The starting design was a nanobody (VHH) modelled against the ECF RNA polymerase sigma factor SigM of Mycobacterium tuberculosis. All structures and binding changes were computed predictions, not measurements.

Target sequence: MPPPIGYCPAVGFGGRHERSNAELLAAHVAGDRYAFDQLFRRHHRQLHRLARLTSRTSEDADDALQDAMLSAHRGAGSFRYDAAVSSWLHRIVVNACLDRLRRAKAHPTAPLEDVYPVADRTAQVETAIAVQRALMRLPVEQRAAVVAVDMQGYSIADTARMLGVAEGTVKSRCARARARLARLLGYLNTGVNIRR

Starting nanobody: EVQLVESGGGVVQPGGSLRLSCAASGFRFSFYAMSWVRQAPGKGPEWVSSIYVFAGTTLYADSVKGRFTISRDNSKNTLYLQMNSLRPEDTALYYCAKESDGSDGTFDYSSQGTLVTVSS

Co-folded model of the target and the binder:
């Protein structure tokens, strides 16, 4: 087997590349054909995990992530740099996931009971795995609500609009999600991964 | 587990064409940049071409620009290299490589390679 390929000099990638998220996004807007791929690579594991938490199936999560990143690619010129680029990317991903959940209500498909992702142990995390597994035990509607409101800071009103439900429904879903997470995590400090 | 299995190599006369394929599994193919690399007898690895995730961006080494075309079919998890106007200098073991999960622009997995021989 030939040795690993370290670096493609035509693109300017390197193991010591130091451009910030904002610099990469600005470079993309300025016409750098590779900057957005670098930005995506930097964040893709976190964004994929967020999509998985906010989607019914792995297929839906992958589709939502792809749609979100195409939207971010097209919409980068409108970003005002008054918030972190990572927060902007996270919101685009959650928006895509919630939109897909809303549309799925109108056209139900056979539900899948894949509550746990297939774990292949390629990434090892301590308490975060326990919280992720607990979140995946929630009905997707409760999980999506608590991810949007408690993890991503959406208002109740915005979440309700995006999911196509009443504000009271979002409040009750979040309350049920929080109660279920407290029981599933036992007496682990529930504030570790649940917003205070 | 990541697997990359290439095919399509062989012996061809100068000026001829070949199309290489690389079937991918064990990762979300559409989320990764992919490359072709070649190694001529007695030489080190030489980057040939890359195809990126967004905007359909493709890059080529100067030595192959205009003669080779990289493409991908995300629905089939397959990477391709169409090689036209082949020259004896293109004789090499050709293999595909997957972009690493890091943000350092490296590639972390490669196929075993398929031999392309251009000779009269």
């Amino acid at each position: 087997m030939p040795p690993p390929i370290g670096y493609c000099p035509a693109v300017g990638f390197g193991g010591r590349h130091e451009r910030s998220n904002a610099e990469l996004l600005a470079a993309h807007v300025a016409g750098d054909r590779y900057a957005f791929d670098q930005l995506f690579r930097r964040h893709h594991r976190q964004l994929h995990r967020l999509a998985r938490l906010t989607s019914r199936t792995s297929e839906d999560a992958d589709d939502a992530l792809q749609d979100a990143m195409l939207s971010a690619h097209r919409g980068a010129g409108s970003f005002r740099y008054d918030a972190a680029v990572s927060s902007w990317l996270h919101r685009i991903v959650v928006n895509a996931c919630l939109d897909r959940l809303r549309r799925a209500k109108a056209h139900p498909t056979a539900p899948l009971e894949d509550v746990y992702p297939v774990a292949d142990r390629t990434a090892q995390v301590e308490t975060a795995i326990a919280v992720q597994r607990a979140l995946m035990r929630l009905p997707v509607e409760q999980r999506a609500a608590v991810v949007a409101v408690d993890m991503q800071g959406y208002s109740i009103a915005d979440t309700a609009r995006m999911l196509g439900v009443a504000e009271g429904t979002v409040k009750s879903r979040c309350a049920r999600a929080r109660a279920r997470l407290a029981r599933l995590l036992g007496y682990l400090n529930t504030g570790v991964n649940i917003r205070r | 587990e990541v697997q990359l299995v290439e095919s399509g190599g062989g012996v061809v006369q100068p000026g001829g064409s070949l199309r290489l394929s690389c079937a991918a599994s064990g990762f979300r193919f559409s989320f990764y940049a992919m490359s072709w690399v070649r190694q001529a007898p007695g030489k080190g690895p030489e980057w040939v071409s890359s195809i990126y995730v967004f905007a359909g961006t493709t890059l080529y080494a100067d030595s192959v620009k205009g003669r080779f075309t990289i493409s991908r079919d995300n629905s089939k998890n397959t990477l391709y290299l169409q090689m036209n106007s082949l020259r004896p200098e293109d004789t090499a073991l050709y293999y595909c490589a997957k972009e690493s999960d890091g943000s350092d622009g490296t590639f972390d997995y490669s196929s075993q390679g398929t031999l392309v021989t251009v000779s009269s």

Residues are numbered sequentially along each chain, not by an antibody scheme. The nanobody lay across a helical surface and neighbouring loops. Its Phe54 rested against target Phe36, Asp37, Phe40, Met69 and His73, and its Phe31 against target Phe40, Asp62 and Leu65. Binder Arg28, Glu99 and Asp101 formed salt bridges with target Asp62, Arg41 and Arg45, respectively, while binder Trp47, Tyr52 and Leu59 met the target's N-terminal loop.

Each candidate was compared with the parent sequence, meaning the best design at that point. All substitutions were in the binder.

## Candidate 1

Together, p.Thr57Asn and p.Gly102Asp were predicted to strengthen binding. Like the threonine before it, Asn57 lay against target Arg33 and Tyr34, but it added hydrogen bonds to the arginine's backbone and side chain. Gly102 had only grazed target Arg41, whereas the Asp102 carboxylate paired with target Arg45. Either polar gain could have been responsible, and both substitutions were carried forward.

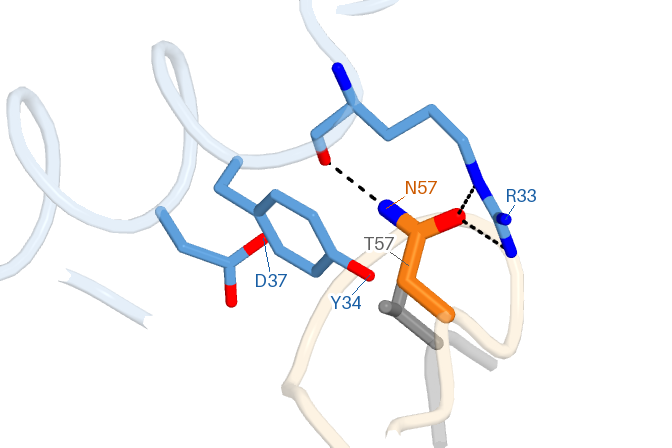
The p.Thr57Asn site, with the old side chain in gray, the new one in orange, and target Arg33, Tyr34 and Asp37 in blue. Only one of the repeated predictions is pictured each time, with dashes for its possible hydrogen bonds; a bond that most other predictions lack is treated as absent in the text.

## Candidate 2

The substitution p.Ser30Tyr was predicted to be strongly deleterious. Ser30 had scarcely reached target Gln66, while the tyrosine lay against target Asp62 and hydrogen-bonded to it. However, the nanobody shifted: its Arg28 and Phe31 lost their packing against Asp62, and Phe31 lost a backbone hydrogen bond with target Arg41. The bulky ring may have displaced more useful neighbours. Ser30 was retained.

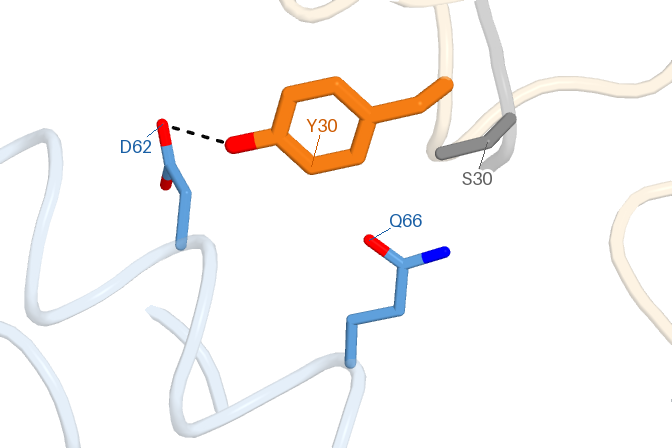
The p.Ser30Tyr site with target Asp62 and Gln66.

## Candidate 3

A candidate carrying p.Tyr52Leu, p.Glu99Ile and p.Asp101Glu was predicted to bind more weakly and was set aside. Leu52 still met target Tyr34 and Asp37 but no longer reached Val11. Ile99 exchanged a salt bridge with target Arg41 for nonpolar contact with target Cys8 and Val11. The longer Glu101 paired with target Arg45, which Asp101 had only brushed in the parent sequence. Binder Phe31 and Tyr32 also lost contacts, and no single cause could be isolated.

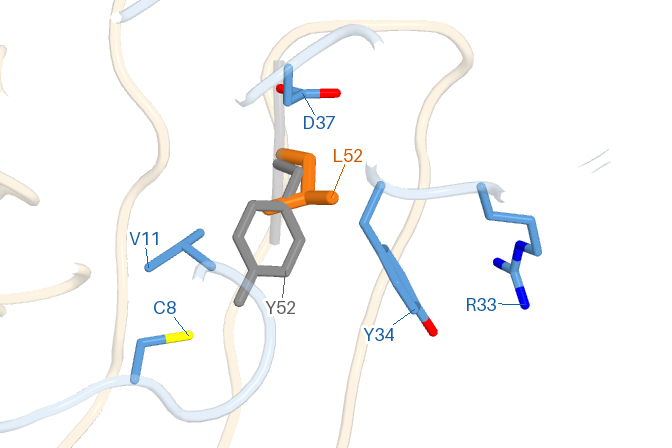
The p.Tyr52Leu site with target Val11, Tyr34 and Asp37.

## Candidate 4

Combining p.Arg28Thr with p.Thr106Val was predicted to weaken binding. The short, uncharged Thr28 gave up the salt bridge to target Asp62. Val106 settled against target Tyr7, whereas threonine had skimmed target Ile5 and Gly6. The nanobody moved, gaining hydrogen bonds through its Tyr32 but losing the bridge from its Asp102 to target Arg45. The lost charge pairs may have outweighed the gains, and the parent sequence stood.

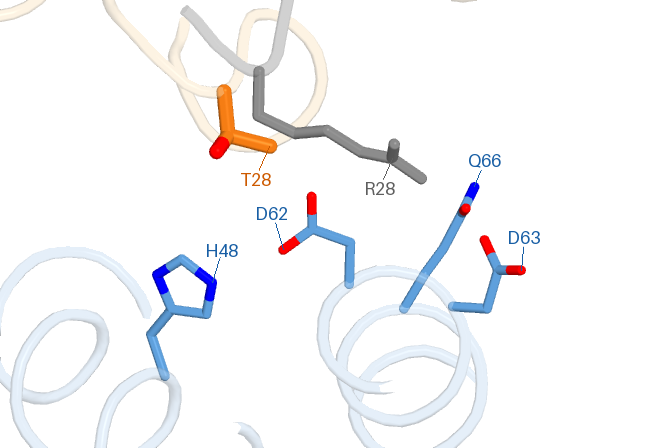
The p.Arg28Thr site with target His48, Asp62, Asp63 and Gln66.

## Candidate 5

The set p.Glu99Ile, p.Ser103Glu and p.Thr106Val was predicted to be slightly beneficial. Direct contacts did not explain this: Ile99 lost the salt bridge to target Arg41, Glu103 lost serine's contact with that arginine, and Val106 had no stable partner. Elsewhere, binder Asp104 took over the pairing with Arg41, and binder Asp101 bridged to target Arg45, suggesting an indirect benefit. All three substitutions were kept, although two had appeared in less favourable combinations.

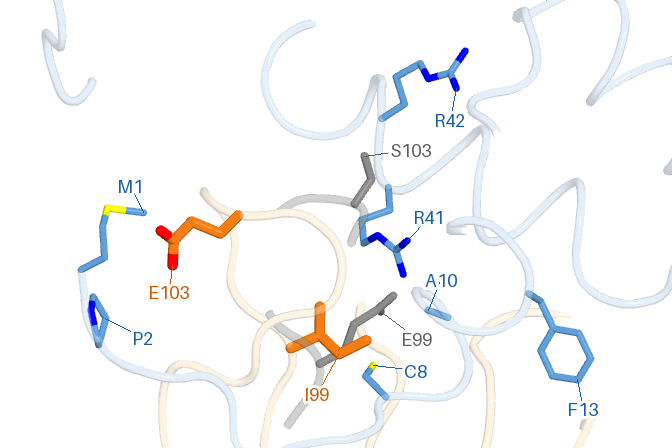
The p.Glu99Ile and p.Ser103Glu sites with target residues including Cys8, Phe13, Arg41 and Arg42.

## Candidate 6

With p.Tyr32Leu, p.Ile99Tyr and p.Asp101Gln, the nanobody was predicted to bind far more weakly. In the parent sequence, Tyr32 had met target His44, Ile99 had lightly touched target Arg41, and Asp101 had paired with target Arg45. The candidate could not be placed reliably, so its contacts were unknown. Lost charge at position 101 or added bulk at 99 might have contributed. None of these substitutions was adopted.

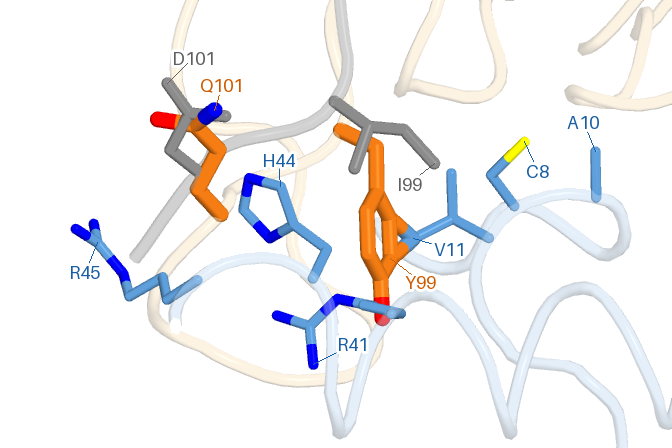
The p.Asp101Gln and p.Ile99Tyr sites with target Val11, Arg41, His44 and Arg45.

## Candidate 7

The combination of p.Arg28Ile, p.Tyr52Met and p.Asn57Ser was predicted to be deleterious and was discarded. Ile28 largely withdrew from target Asp62, while Met52 preserved contact with target Tyr34 and Asp37. The shorter Ser57 still touched target Arg33 but lost the hydrogen bond to its backbone and the contact with Tyr34. Salt bridges from binder Asp102 and Asp104 also disappeared, so the cost may have been spread over several sites.

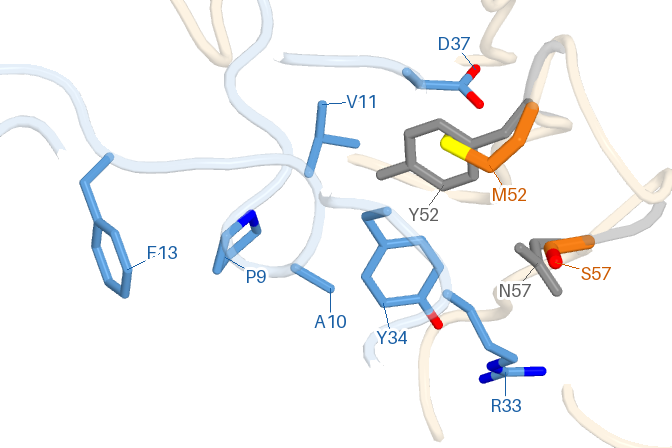
The p.Tyr52Met and p.Asn57Ser sites with target Val11, Arg33, Tyr34 and Asp37.

## Candidate 8

On its own, p.Asp104Ser was predicted to strengthen binding. Serine gave up the salt bridge to target Arg41 and made only glancing contact with target Tyr7. Binder Asp102 also lost its bridge to target Arg45. In return, binder Phe31 regained its backbone hydrogen bond with Arg41, binder Tyr32 again lay against that arginine, and binder Tyr52 returned to target Val11. Removing the carboxylate may have freed Arg41 for a better arrangement. This candidate became the parent sequence.

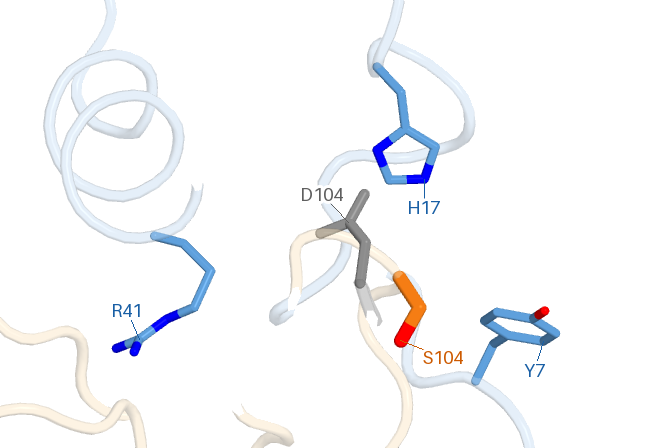
The p.Asp104Ser site with target Tyr7, His17 and Arg41.

## Candidate 9

Pairing p.Asn57Ser with p.Ser104Ile was predicted to weaken binding greatly. Ser57 kept the hydrogen bond to the backbone of target Arg33 but lost the one to its side chain. Ile104 made more contact than serine had, reaching target Val11, His17 and Arg41. Meanwhile, binder Tyr52 and Ile99 both lost Val11, and binder Phe31 lost target Phe40. The isoleucine may have intruded on existing packing, though its effect was not isolated. Neither substitution was kept.

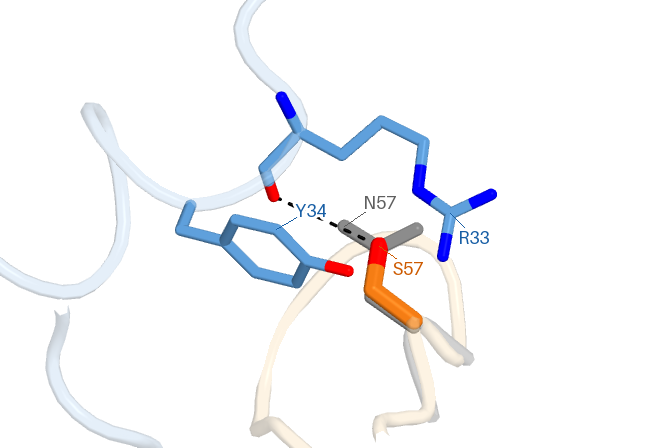
The p.Asn57Ser site with target Arg33 and Tyr34.

## Candidate 10

The substitutions p.Arg28Thr and p.Ala55Gly were jointly predicted to be about neutral. Thr28 lost the salt bridge but, unlike in candidate 4, stayed against target Asp62 and hydrogen-bonded to it, which may have compensated. Position 55 remained at the fringe of target His73 with either residue. The parent sequence was unchanged.

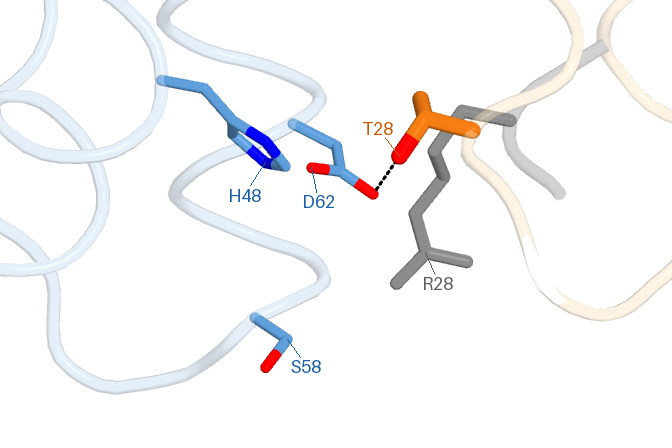
The p.Arg28Thr site with target His48, Ser58 and Asp62.

## Candidate 11

Introducing p.Arg28Ile, p.Asn57Ser and p.Ser104Ile was predicted to be strongly deleterious. Previously, Arg28 had paired with target Asp62, Asn57 had hydrogen-bonded to target Arg33, and Ser104 had sat near target Tyr7. No dependable binding arrangement emerged, so new contacts could not be assessed. An isoleucine side chain offers Asp62 neither a charge nor a hydrogen bond, which was one possible cost. The candidate was dropped.

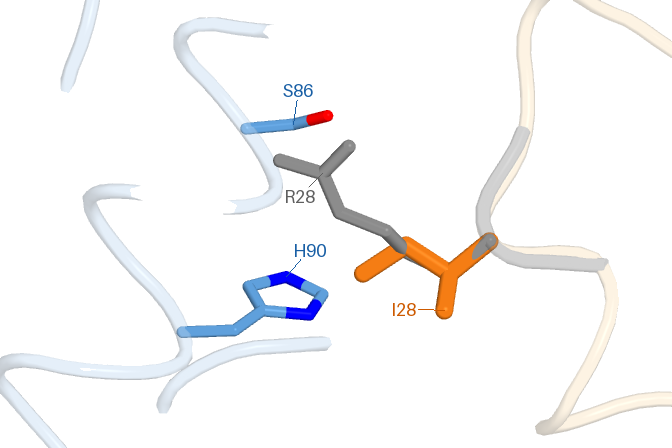
The p.Arg28Ile site with target Ser86 and His90, the old binder being superposed on the new pose.

## Candidate 12

Much weaker binding was predicted for p.Val53Gln with p.Leu59Phe. Val53 had made a backbone hydrogen bond with target Asp37, and Leu59 had rested on target Ala10. Both replacements were larger and might have crowded the interface, but the modelled placement was too uncertain to show this. Both original residues were retained.

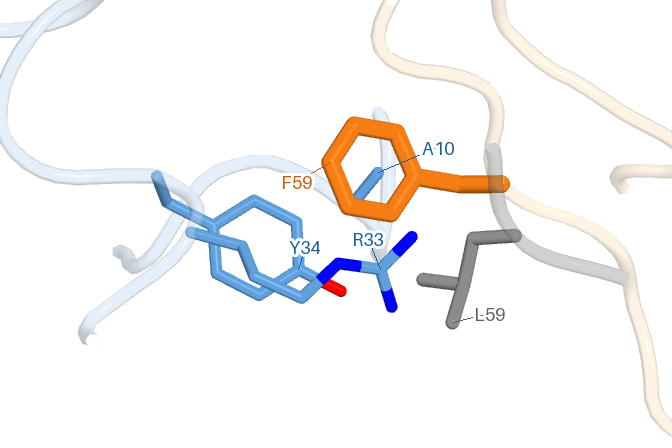
The p.Leu59Phe site with target Ala10, Arg33 and Tyr34.

## Candidate 13

The candidate bearing p.Arg28Asn, p.Asp101Trp and p.Glu103Asp was predicted to bind far more weakly and was not kept. Arg28 and Asp101 had formed salt bridges with target Asp62 and Arg45, respectively. By this stage Glu103 was also engaged, hydrogen-bonding to target Gln38 and pairing with target Arg42. Removing two charges and shortening the reach of another plausibly disrupted this network, although no trustworthy pose was available to confirm it.

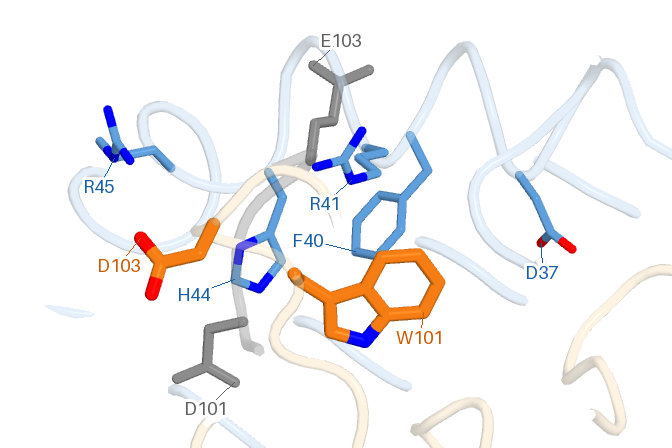
The p.Glu103Asp and p.Asp101Trp sites with target Arg41, His44 and Arg45, the old binder being superposed on the new pose.

## Candidate 14

The single substitution p.Tyr52Ile was predicted to weaken binding. Tyrosine had hydrogen-bonded to the backbone of target Ala10 and Val11 while lying against target Val11, Tyr34 and Asp37. Isoleucine, lacking both ring and hydroxyl, touched only Ala10 and Asp37. Binder Asn57 also lost its bond to the backbone of target Arg33, suggesting that Tyr52 helped to organise this region. The tyrosine was retained.

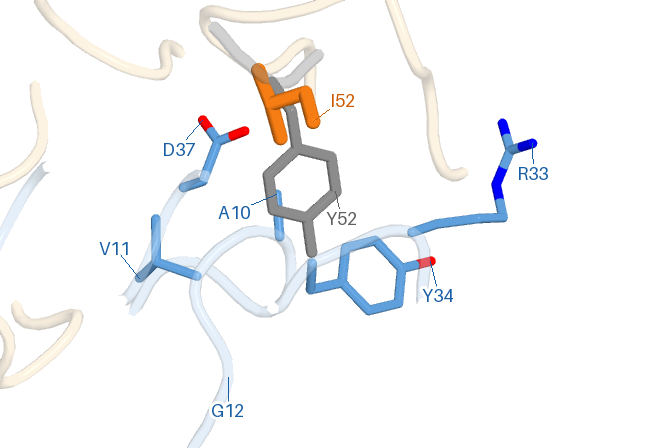
The p.Tyr52Ile site with target Ala10, Val11, Tyr34 and Asp37.

## Resulting design and target preferences

The best design was candidate 8, carrying p.Thr57Asn, p.Glu99Ile, p.Gly102Asp, p.Ser103Glu, p.Asp104Ser and p.Thr106Val. It was predicted to bind far more tightly than the starting nanobody, with moderate confidence in the modelled interface.

Final sequence: EVQLVESGGGVVQPGGSLRLSCAASGFRFSFYAMSWVRQAPGKGPEWVSSIYVFAGNTLYADSVKGRFTISRDNSKNTLYLQMNSLRPEDTALYYCAKISDDESGVFDYSSQGTLVTVSS

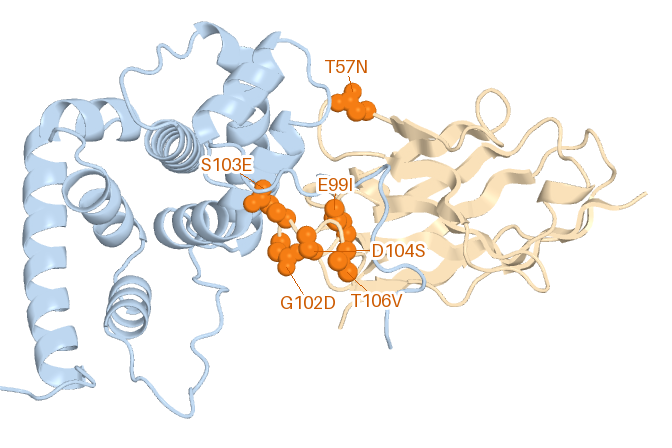
The whole final complex, with the target in pale blue, the binder in pale orange, and side chains that differ from the start as orange spheres.

The predictions favoured an aromatic core. Binder Phe31 and Phe54, neither of which was varied, covered the helical surface around target Phe40, and binder Tyr32 lay against target Arg41. At binder position 52, tyrosine combined packing with hydrogen bonds to the target's N-terminal loop, and every candidate replacing it fared worse. Hydrophobic binder residues Trp47, Leu59, Ile99, Val106 and Phe107 also lined that loop.

Around this core, the favoured binder offered matched polar groups: Asn57 for target Arg33, acidic side chains at 101 and 103 for target Arg45 and Arg42, and arginine, or possibly a hydrogen-bonding threonine, at 28 for target Asp62. These preferences were inferred from combined substitutions. The only isolated gain came at binder position 104, where a small, neutral serine was preferred to a salt-bridging aspartate.

The predictions argued against tyrosine at binder position 30, against enlarging 53 and 59 together, and against the combinations containing Ser57, Ile104 or an uncharged residue at 101. New contacts tended not to help when they came at the expense of the existing aromatic packing.